Side-chain changes in a minibinder against a Francisella integrase

The target is the catalytic region of an integrase from Francisella: MYHFEGDTIIGKDHKGAIVTMVDRASRFTILGKSLDRTANSINRILYRASNSYKILTATFDNGKEFAKHKKLTSKTGIKVFFADAYSPWQRGTNENMNRYVRQFIPKGTDFSNISHQYLRKLQIDLNNRPKKCLNYLTPNEVHFEININIESTI

The starting design is an 88-residue minibinder: MSPRVRRAKKKIAQFLNQARQWATKAIKAKNEEGDEDDSEDFTAVALIIIDVAIHVAKRMIREEPDSAGDFKKLLKKAKDLKAEVEAN

A model of the two together, with the target as the first chain:
Amino acid sequence: MYHFEGDTIIGKDHKGAIVTMVDRASRFTILGKSLDRTANSINRILYRASNSYKILTATFDNGKEFAKHKKLTSKTGIKVFFADAYSPWQRGTNENMNRYVRQFIPKGTDFSNISHQYLRKLQIDLNNRPKKCLNYLTPNEVHFEININIESTI
Amino acid sequence: MSPRVRRAKKKIAQFLNQARQWATKAIKAKNEEGDEDDSEDFTAVALIIIDVAIHVAKRMIREEPDSAGDFKKLLKKAKDLKAEVEAN
């Protein structure tokens, strides 16, 4: 847990990106917005996320927008990796995430019109959706370890 | 009181205490630092934890009827905190 797989959803006219980060174990998802798609902007998203959530690693499949991560690592301890190719699981997870996000942020949207508050609301909704791969638990339920093992009492 | 009931009460109390700490950080970020984005991020964390506490309380009301009164009190406490945090 705390190992995230990252992707980007590119905005109108290749301006801006929505950064998605999905926990490999819990499917807990963190969303961020970058208006300029610079490495500094994207690293700032990871830094800000680390103030709210535990992140041990973040893996991305293409490093141009995620370059210059050494300063991020020194400040946060987050280890950033670049995969040569995503596995079928990683591709399937990213496709499902992109499909969900597009329902609320359609392709061609000007990302300057998307508020930080709206993005947080979308993140909350996503993490409260039951997942078949989690035995119909939500990402929130898995990520925050809310299941009480009642039958393990002595 | 069963160990299951004891553990659930303790866990809900811990979640509500943690949520209050995150809500305090959100208020501080907004009012003292002027950082609306940090405030919204920390508020989101608080709300997640409160919803987790609500979920556990509702489950215990259904599954432990002899203790349902205790969990109804905790559920009310969690919902009141949620309303307080949403009003910030």

The site is mostly helical. Target F28, Y53 and F144 form an aromatic patch, with I124 nearby. Toward one end lie the target's basic R48 and R120 and polar N51, S52, H116 and Q117; toward the other lie N140 and the acidic E141 and E145. The binder lays its second helix across this surface, with further contacts from its first.

Every structure and outcome here reflects how a computational model sees the interface, and none was measured in a lab. Each mutant is made from, and compared with, the best design so far, called the incumbent. Mutations are always in the binder.

D37T alters an aspartate early in the second helix that rests against target H116 and hydrogen-bonds to it through the backbone. Modeling suggests that the binder retains its affinity, and the incumbent stays. The threonine touches target R48 and H116, but the hydrogen bond is gone and binder D41 no longer packs against R48. These changes may roughly cancel.

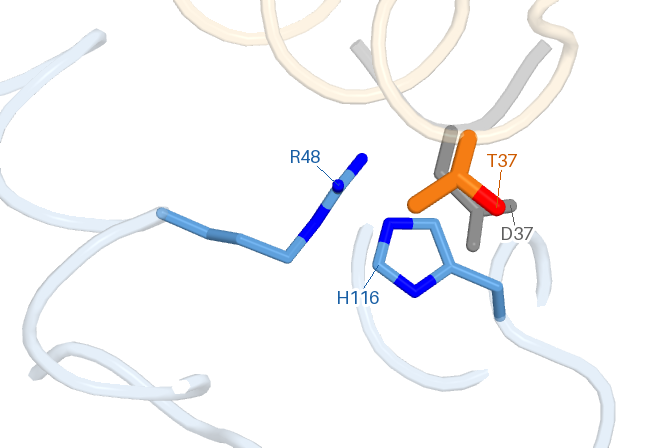
D37T beside target R48 and H116, with the old side chain in gray, the new one in orange and target residues in blue. Dashes in these pictures mark polar contacts in a single prediction; a bond that most other predictions lack is treated as absent in the text.

R4V+A44W replaces a first-helix arginine that touches target I150 and a second-helix alanine that sits against target R120. The complex is likely looser than with the incumbent. The mutant cannot be placed reliably on the target, so its contacts are unknown. Tryptophan may be too large for the alanine's space, though this pair does not separate the two mutations.

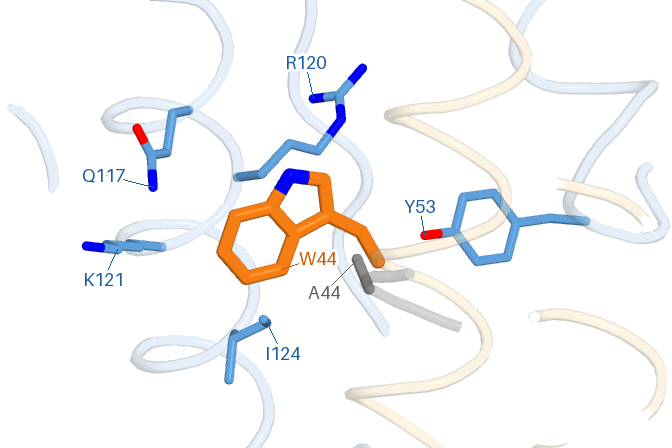
A44W among target Y53, Q117, R120, K121 and I124.

E40I changes a second-helix glutamate lying against target H116 and Q117. The predicted effect on binding is a probable improvement, and this mutant becomes the incumbent. Isoleucine keeps those neighbors and adds target R120. Even polar and charged side chains offer carbon surface, and a branched hydrocarbon plausibly covers it better than glutamate does.

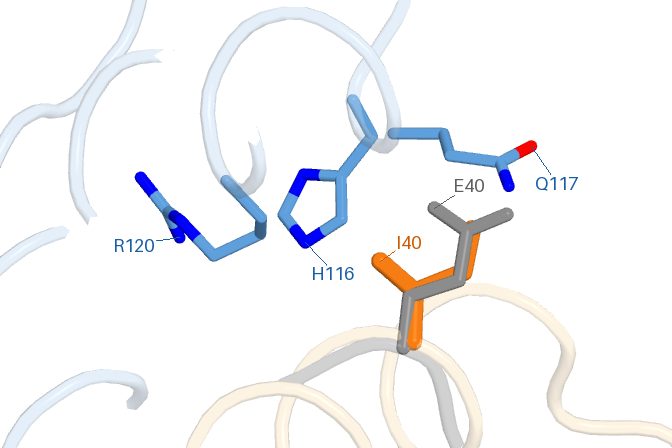
E40I beside target H116, Q117 and R120.

D41N takes the charge off the next residue, which packs against target R48 and H116, hydrogen-bonds to H116 and forms salt bridges with R48 and R120. Predicted engagement with the target fades sharply. Asparagine keeps only the hydrogen bond, and binder A44, V52 and H55 lose packing farther along the helix. Because the two side chains are nearly the same shape, the charge is probably what seats this helix against the arginines.

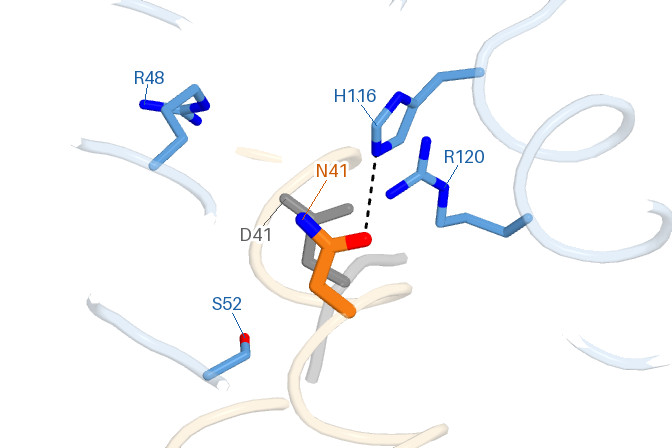
D41N with target R48, S52, H116 and R120.

R7Q+D41N removes the same bridging aspartate along with a first-helix arginine that hydrogen-bonds to the backbone of target N149 and S152. The pair is expected to leave the binder holding the target far less tightly. Binder Q7 finds no lasting partner, while N41 hydrogen-bonds to target H116 and R120. Binder D35 picks up a salt bridge to target R48, and binder D37 a backbone hydrogen bond to H116, but these apparently cannot replace a charge at position 41.

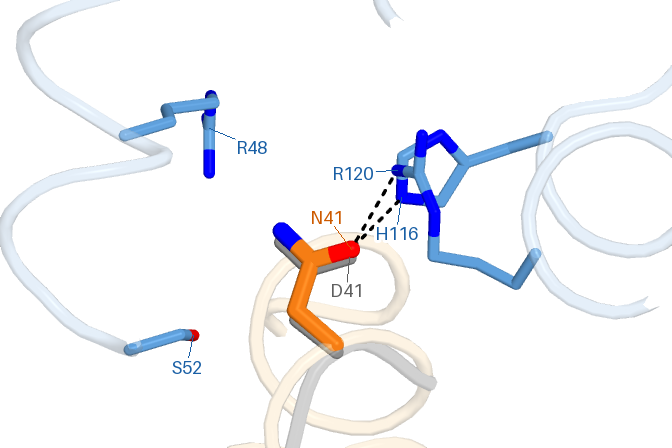
D41N in the R7Q+D41N mutant, with target R48, S52, H116 and R120.

R4N replaces an arginine that only grazes target I150 in the incumbent. Modeling suggests that affinity is about the same, and the mutation is not kept. Asparagine makes no persistent contact, so the arginine seems dispensable. That points toward A44W as the trouble in the earlier pair, without proving it.

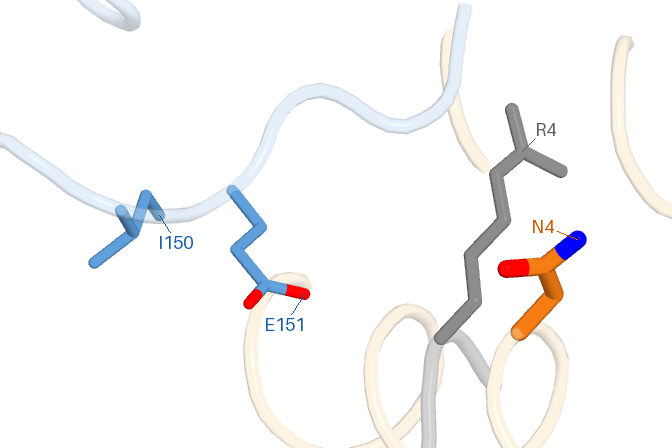
R4N near target I150 and E151.

Q18L+L47I changes one residue in each of the first two helices, neither in steady contact with the target. The modeled complex is likely tighter than with the incumbent, and both mutations are carried forward. Binder L18 brushes target I154, and binder I47 settles against target I124. Isoleucine branches closer to the backbone than leucine and may fit this spot better, but the credit belongs to the pair.

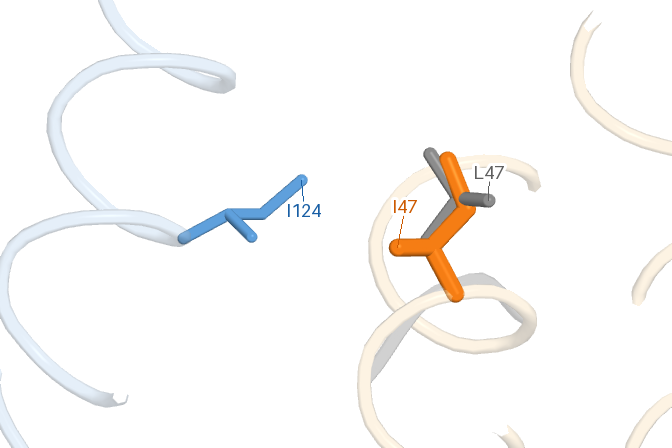
L47I beside target I124.

R59F replaces a second-helix arginine that forms a salt bridge with target E141. The prediction for binding is a probable impairment, and a large one. No dependable arrangement of the complex emerges. Phenylalanine cannot pair with a carboxylate, so a reasonable inference is that this end of the helix loses an electrostatic anchor.

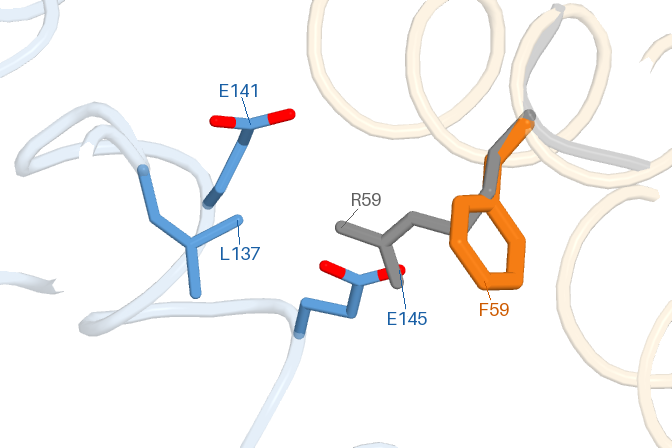
R59F laid onto the incumbent's pose, near target L137, E141 and E145.

K25N+D37V changes a first-helix lysine that skims target N51 and the aspartate resting on target H116. Predicted engagement falls steeply. The mutant's placement is too uncertain for contacts to explain why. Asparagine and valine are both relatively poor helix formers, which might matter, but neither mutation is tested alone.

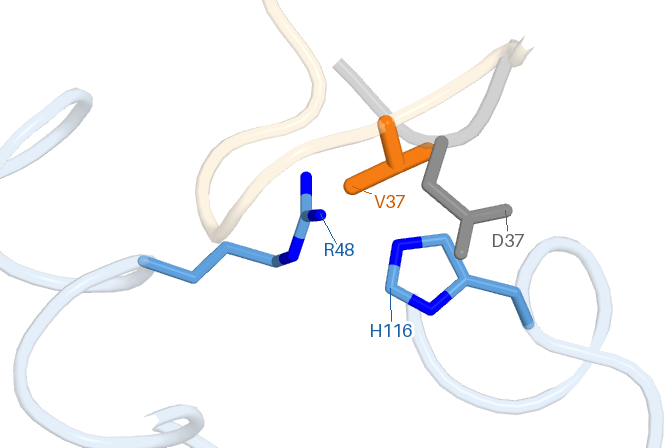
D37V laid onto the incumbent's pose, near target R48 and H116.

D38L replaces a second-helix aspartate that forms a salt bridge with target R48. By the model's estimate, it probably leaves the binder gripping the target more tightly, and it joins the incumbent. Leucine lies against target N51. Binder D41 also lets go of target R48, but D35, in the binder's nearby loop, now bridges to it. With another acid available for that arginine, position 38 may be more useful for packing.

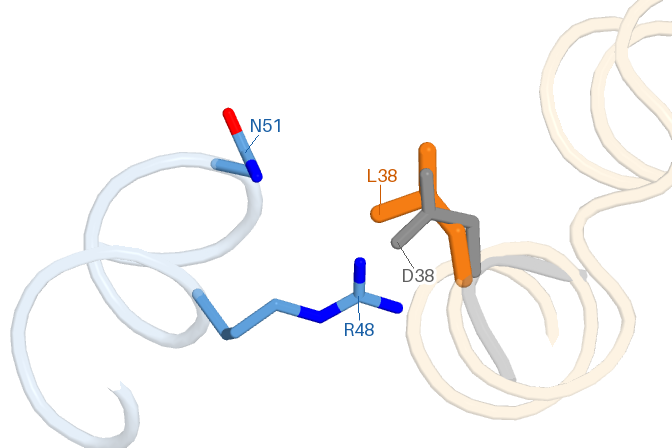
D38L beside target R48 and N51.

V45M+I47F enlarges two second-helix residues, a valine touching target S52 and Y53 and the isoleucine touching target I124. The computed complex is likely looser than with the incumbent. Methionine keeps target Y53 and trades S52 for F144, while phenylalanine stays on I124. Either may fit less well than its compact predecessor, though the contacts do not say which.

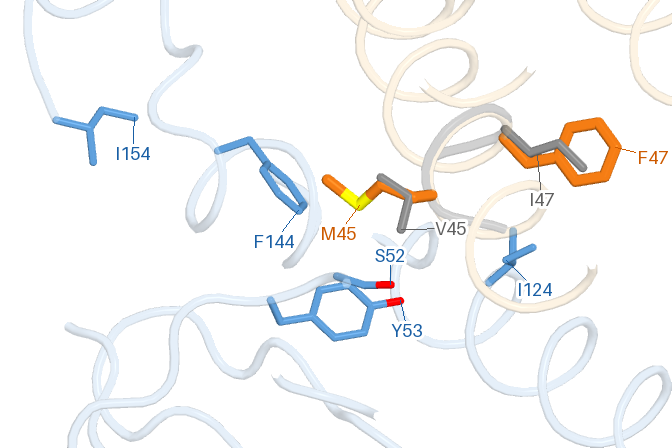
V45M+I47F with target S52, Y53, I124, F144 and I154.

K11R+L38W changes a first-helix lysine in light contact with target E145 and the leucine on target N51. Modeling suggests that the binder loses affinity. Arginine just reaches target I150, tryptophan spreads over target Y47, R48 and N51, and binder D41 regains its salt bridge to R48. The added contacts do not account for the loss; the large ring may sit awkwardly, or the lysine may be missed.

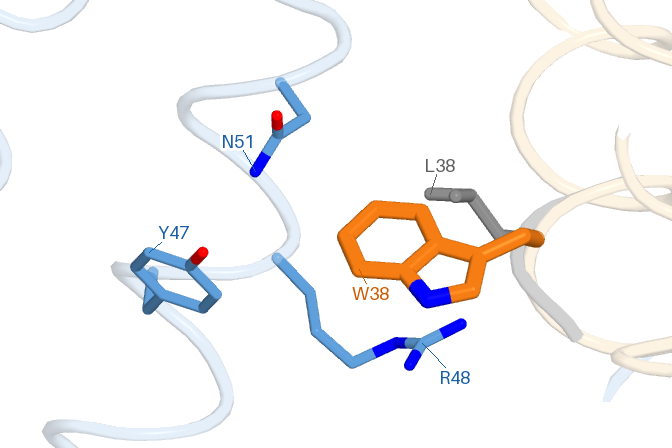
L38W beside target Y47, R48 and N51.

Q21R alters a first-helix glutamine that has no regular partner on the target. The modeled complex is likely no different from the incumbent's, and the mutation is set aside. Arginine finds no partner either, as expected for a position outside the working interface.

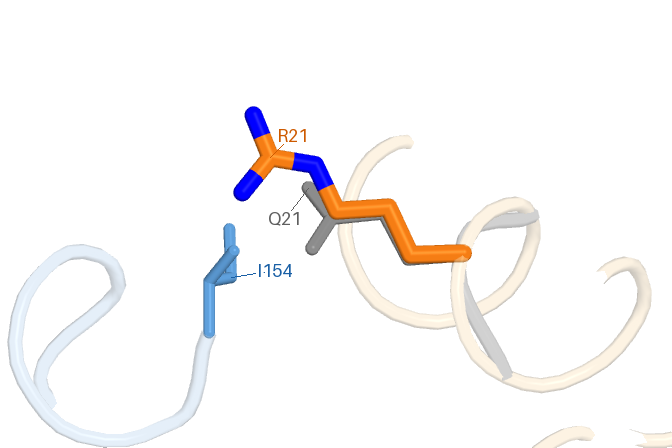
Q21R with target I154.

D37Q+I47F replaces the aspartate that packs and hydrogen-bonds against target H116, and the isoleucine on target I124. The computed verdict on binding is a probable impairment. Both new residues keep the old contacts, which therefore offer no explanation. I47F has now appeared in two losing pairs, making it the natural suspect, although neither isolates it.

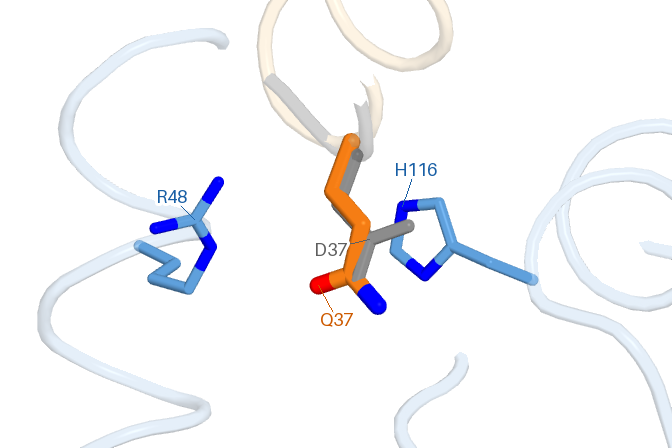
D37Q near target R48 and H116.

V45W+I48N changes the valine on target S52 and Y53 and an isoleucine, one helical turn on, that nestles among target F28, Y53, N140 and F144. In the model, engagement likely fades. Tryptophan touches target F28, S52, Y53 and F144 and hydrogen-bonds to the S52 backbone, and binder F15, I49 and V52 also reach F144. Asparagine, however, makes only a hydrogen bond to target N140. Putting a polar amide against the aromatic patch may cost more than the new packing returns, though the tryptophan's bulk could also contribute.

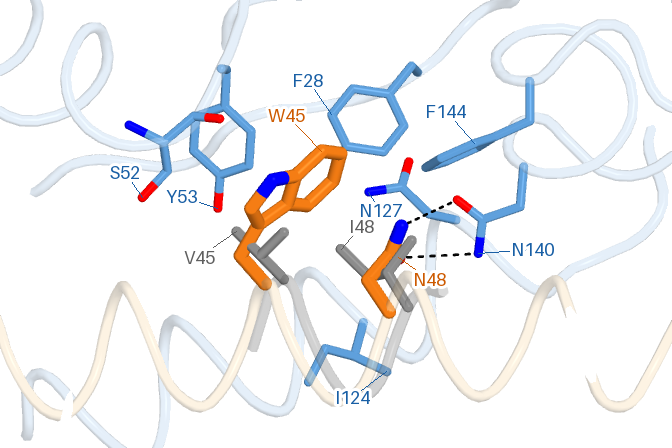
V45W+I48N among target residues including F28, S52, Y53, N140 and F144.

V52A+V56T changes two second-helix valines, the first touching target N140 and the second lacking a stable contact. Modeling suggests that the binder gains affinity, and this mutant becomes the incumbent. Alanine meets target N140 and E141, threonine grazes E141, and the binder shifts on the target. Binder K11 gains a salt bridge to target E145 and binder F15 reaches target F144, while binder I48 leaves target Y53 and binder D51 loses a hydrogen bond to target N128. A smaller residue at 52 may let the helices resettle, and a hydroxyl at 56 may suit the acidic surroundings, but their shares cannot be separated.

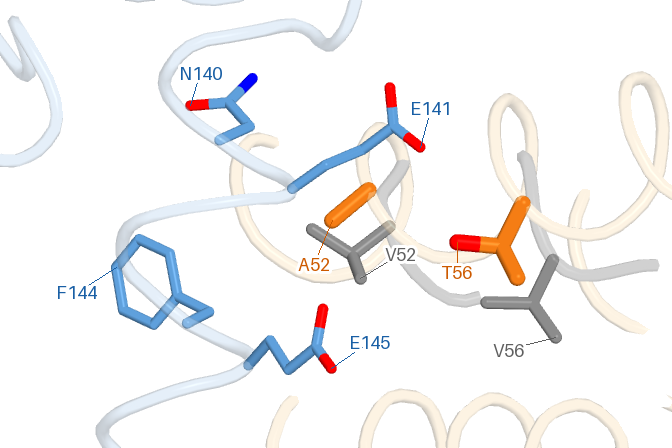
V52A+V56T near target N140, E141, F144 and E145.

The best design overall carries Q18L+D38L+E40I+L47I+V52A+V56T and is predicted, with a confidently modeled interface, to bind far better than the start: MSPRVRRAKKKIAQFLNLARQWATKAIKAKNEEGDEDLSIDFTAVAIIIIDAAIHTAKRMIREEPDSAGDFKKLLKKAKDLKAEVEAN

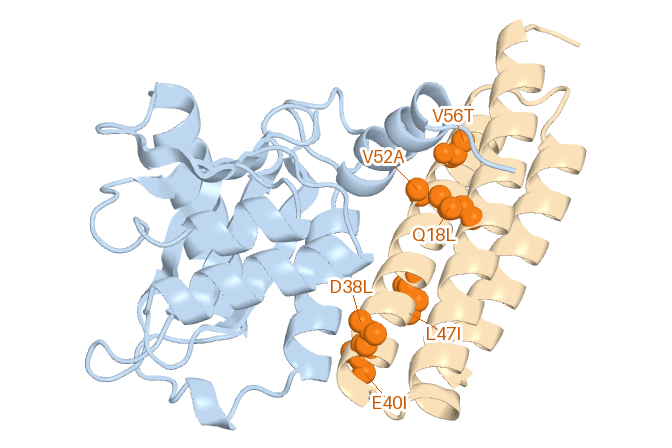
The whole final complex, with the target in pale blue, the binder in pale orange and side chains that differ from the start as orange spheres.

Against this target, the predictions favor a helix with a complementary charge toward each end: aspartate at binder position 41 for target R48 and R120, and arginine at 59 for target E141. Around the aspartate they favor medium-sized aliphatic residues, leucine at 38 on target N51 and isoleucine at 40 on target H116, Q117 and R120, with binder D35 also pairing with target R48.

Between the charges, the preferred face is compact and nonpolar. Binder A44 and I47 meet target I124, binder V45 and I48 cover the aromatic patch, and binder A52, favored together with T56, lies against target N140 and E141. From the binder's first helix, K11, F15 and W22 add support, and L18 is favored jointly with I47, while positions 4 and 21 each tolerate a polar substitution.

The predictions argue most strongly against removing the charge at 41 or 59, and against K25N+D37V. On the less direct evidence of paired mutations, they also discourage large aromatics at 38, 44, 45 and 47 and a polar residue at 48, even when the mutant touches more of the target.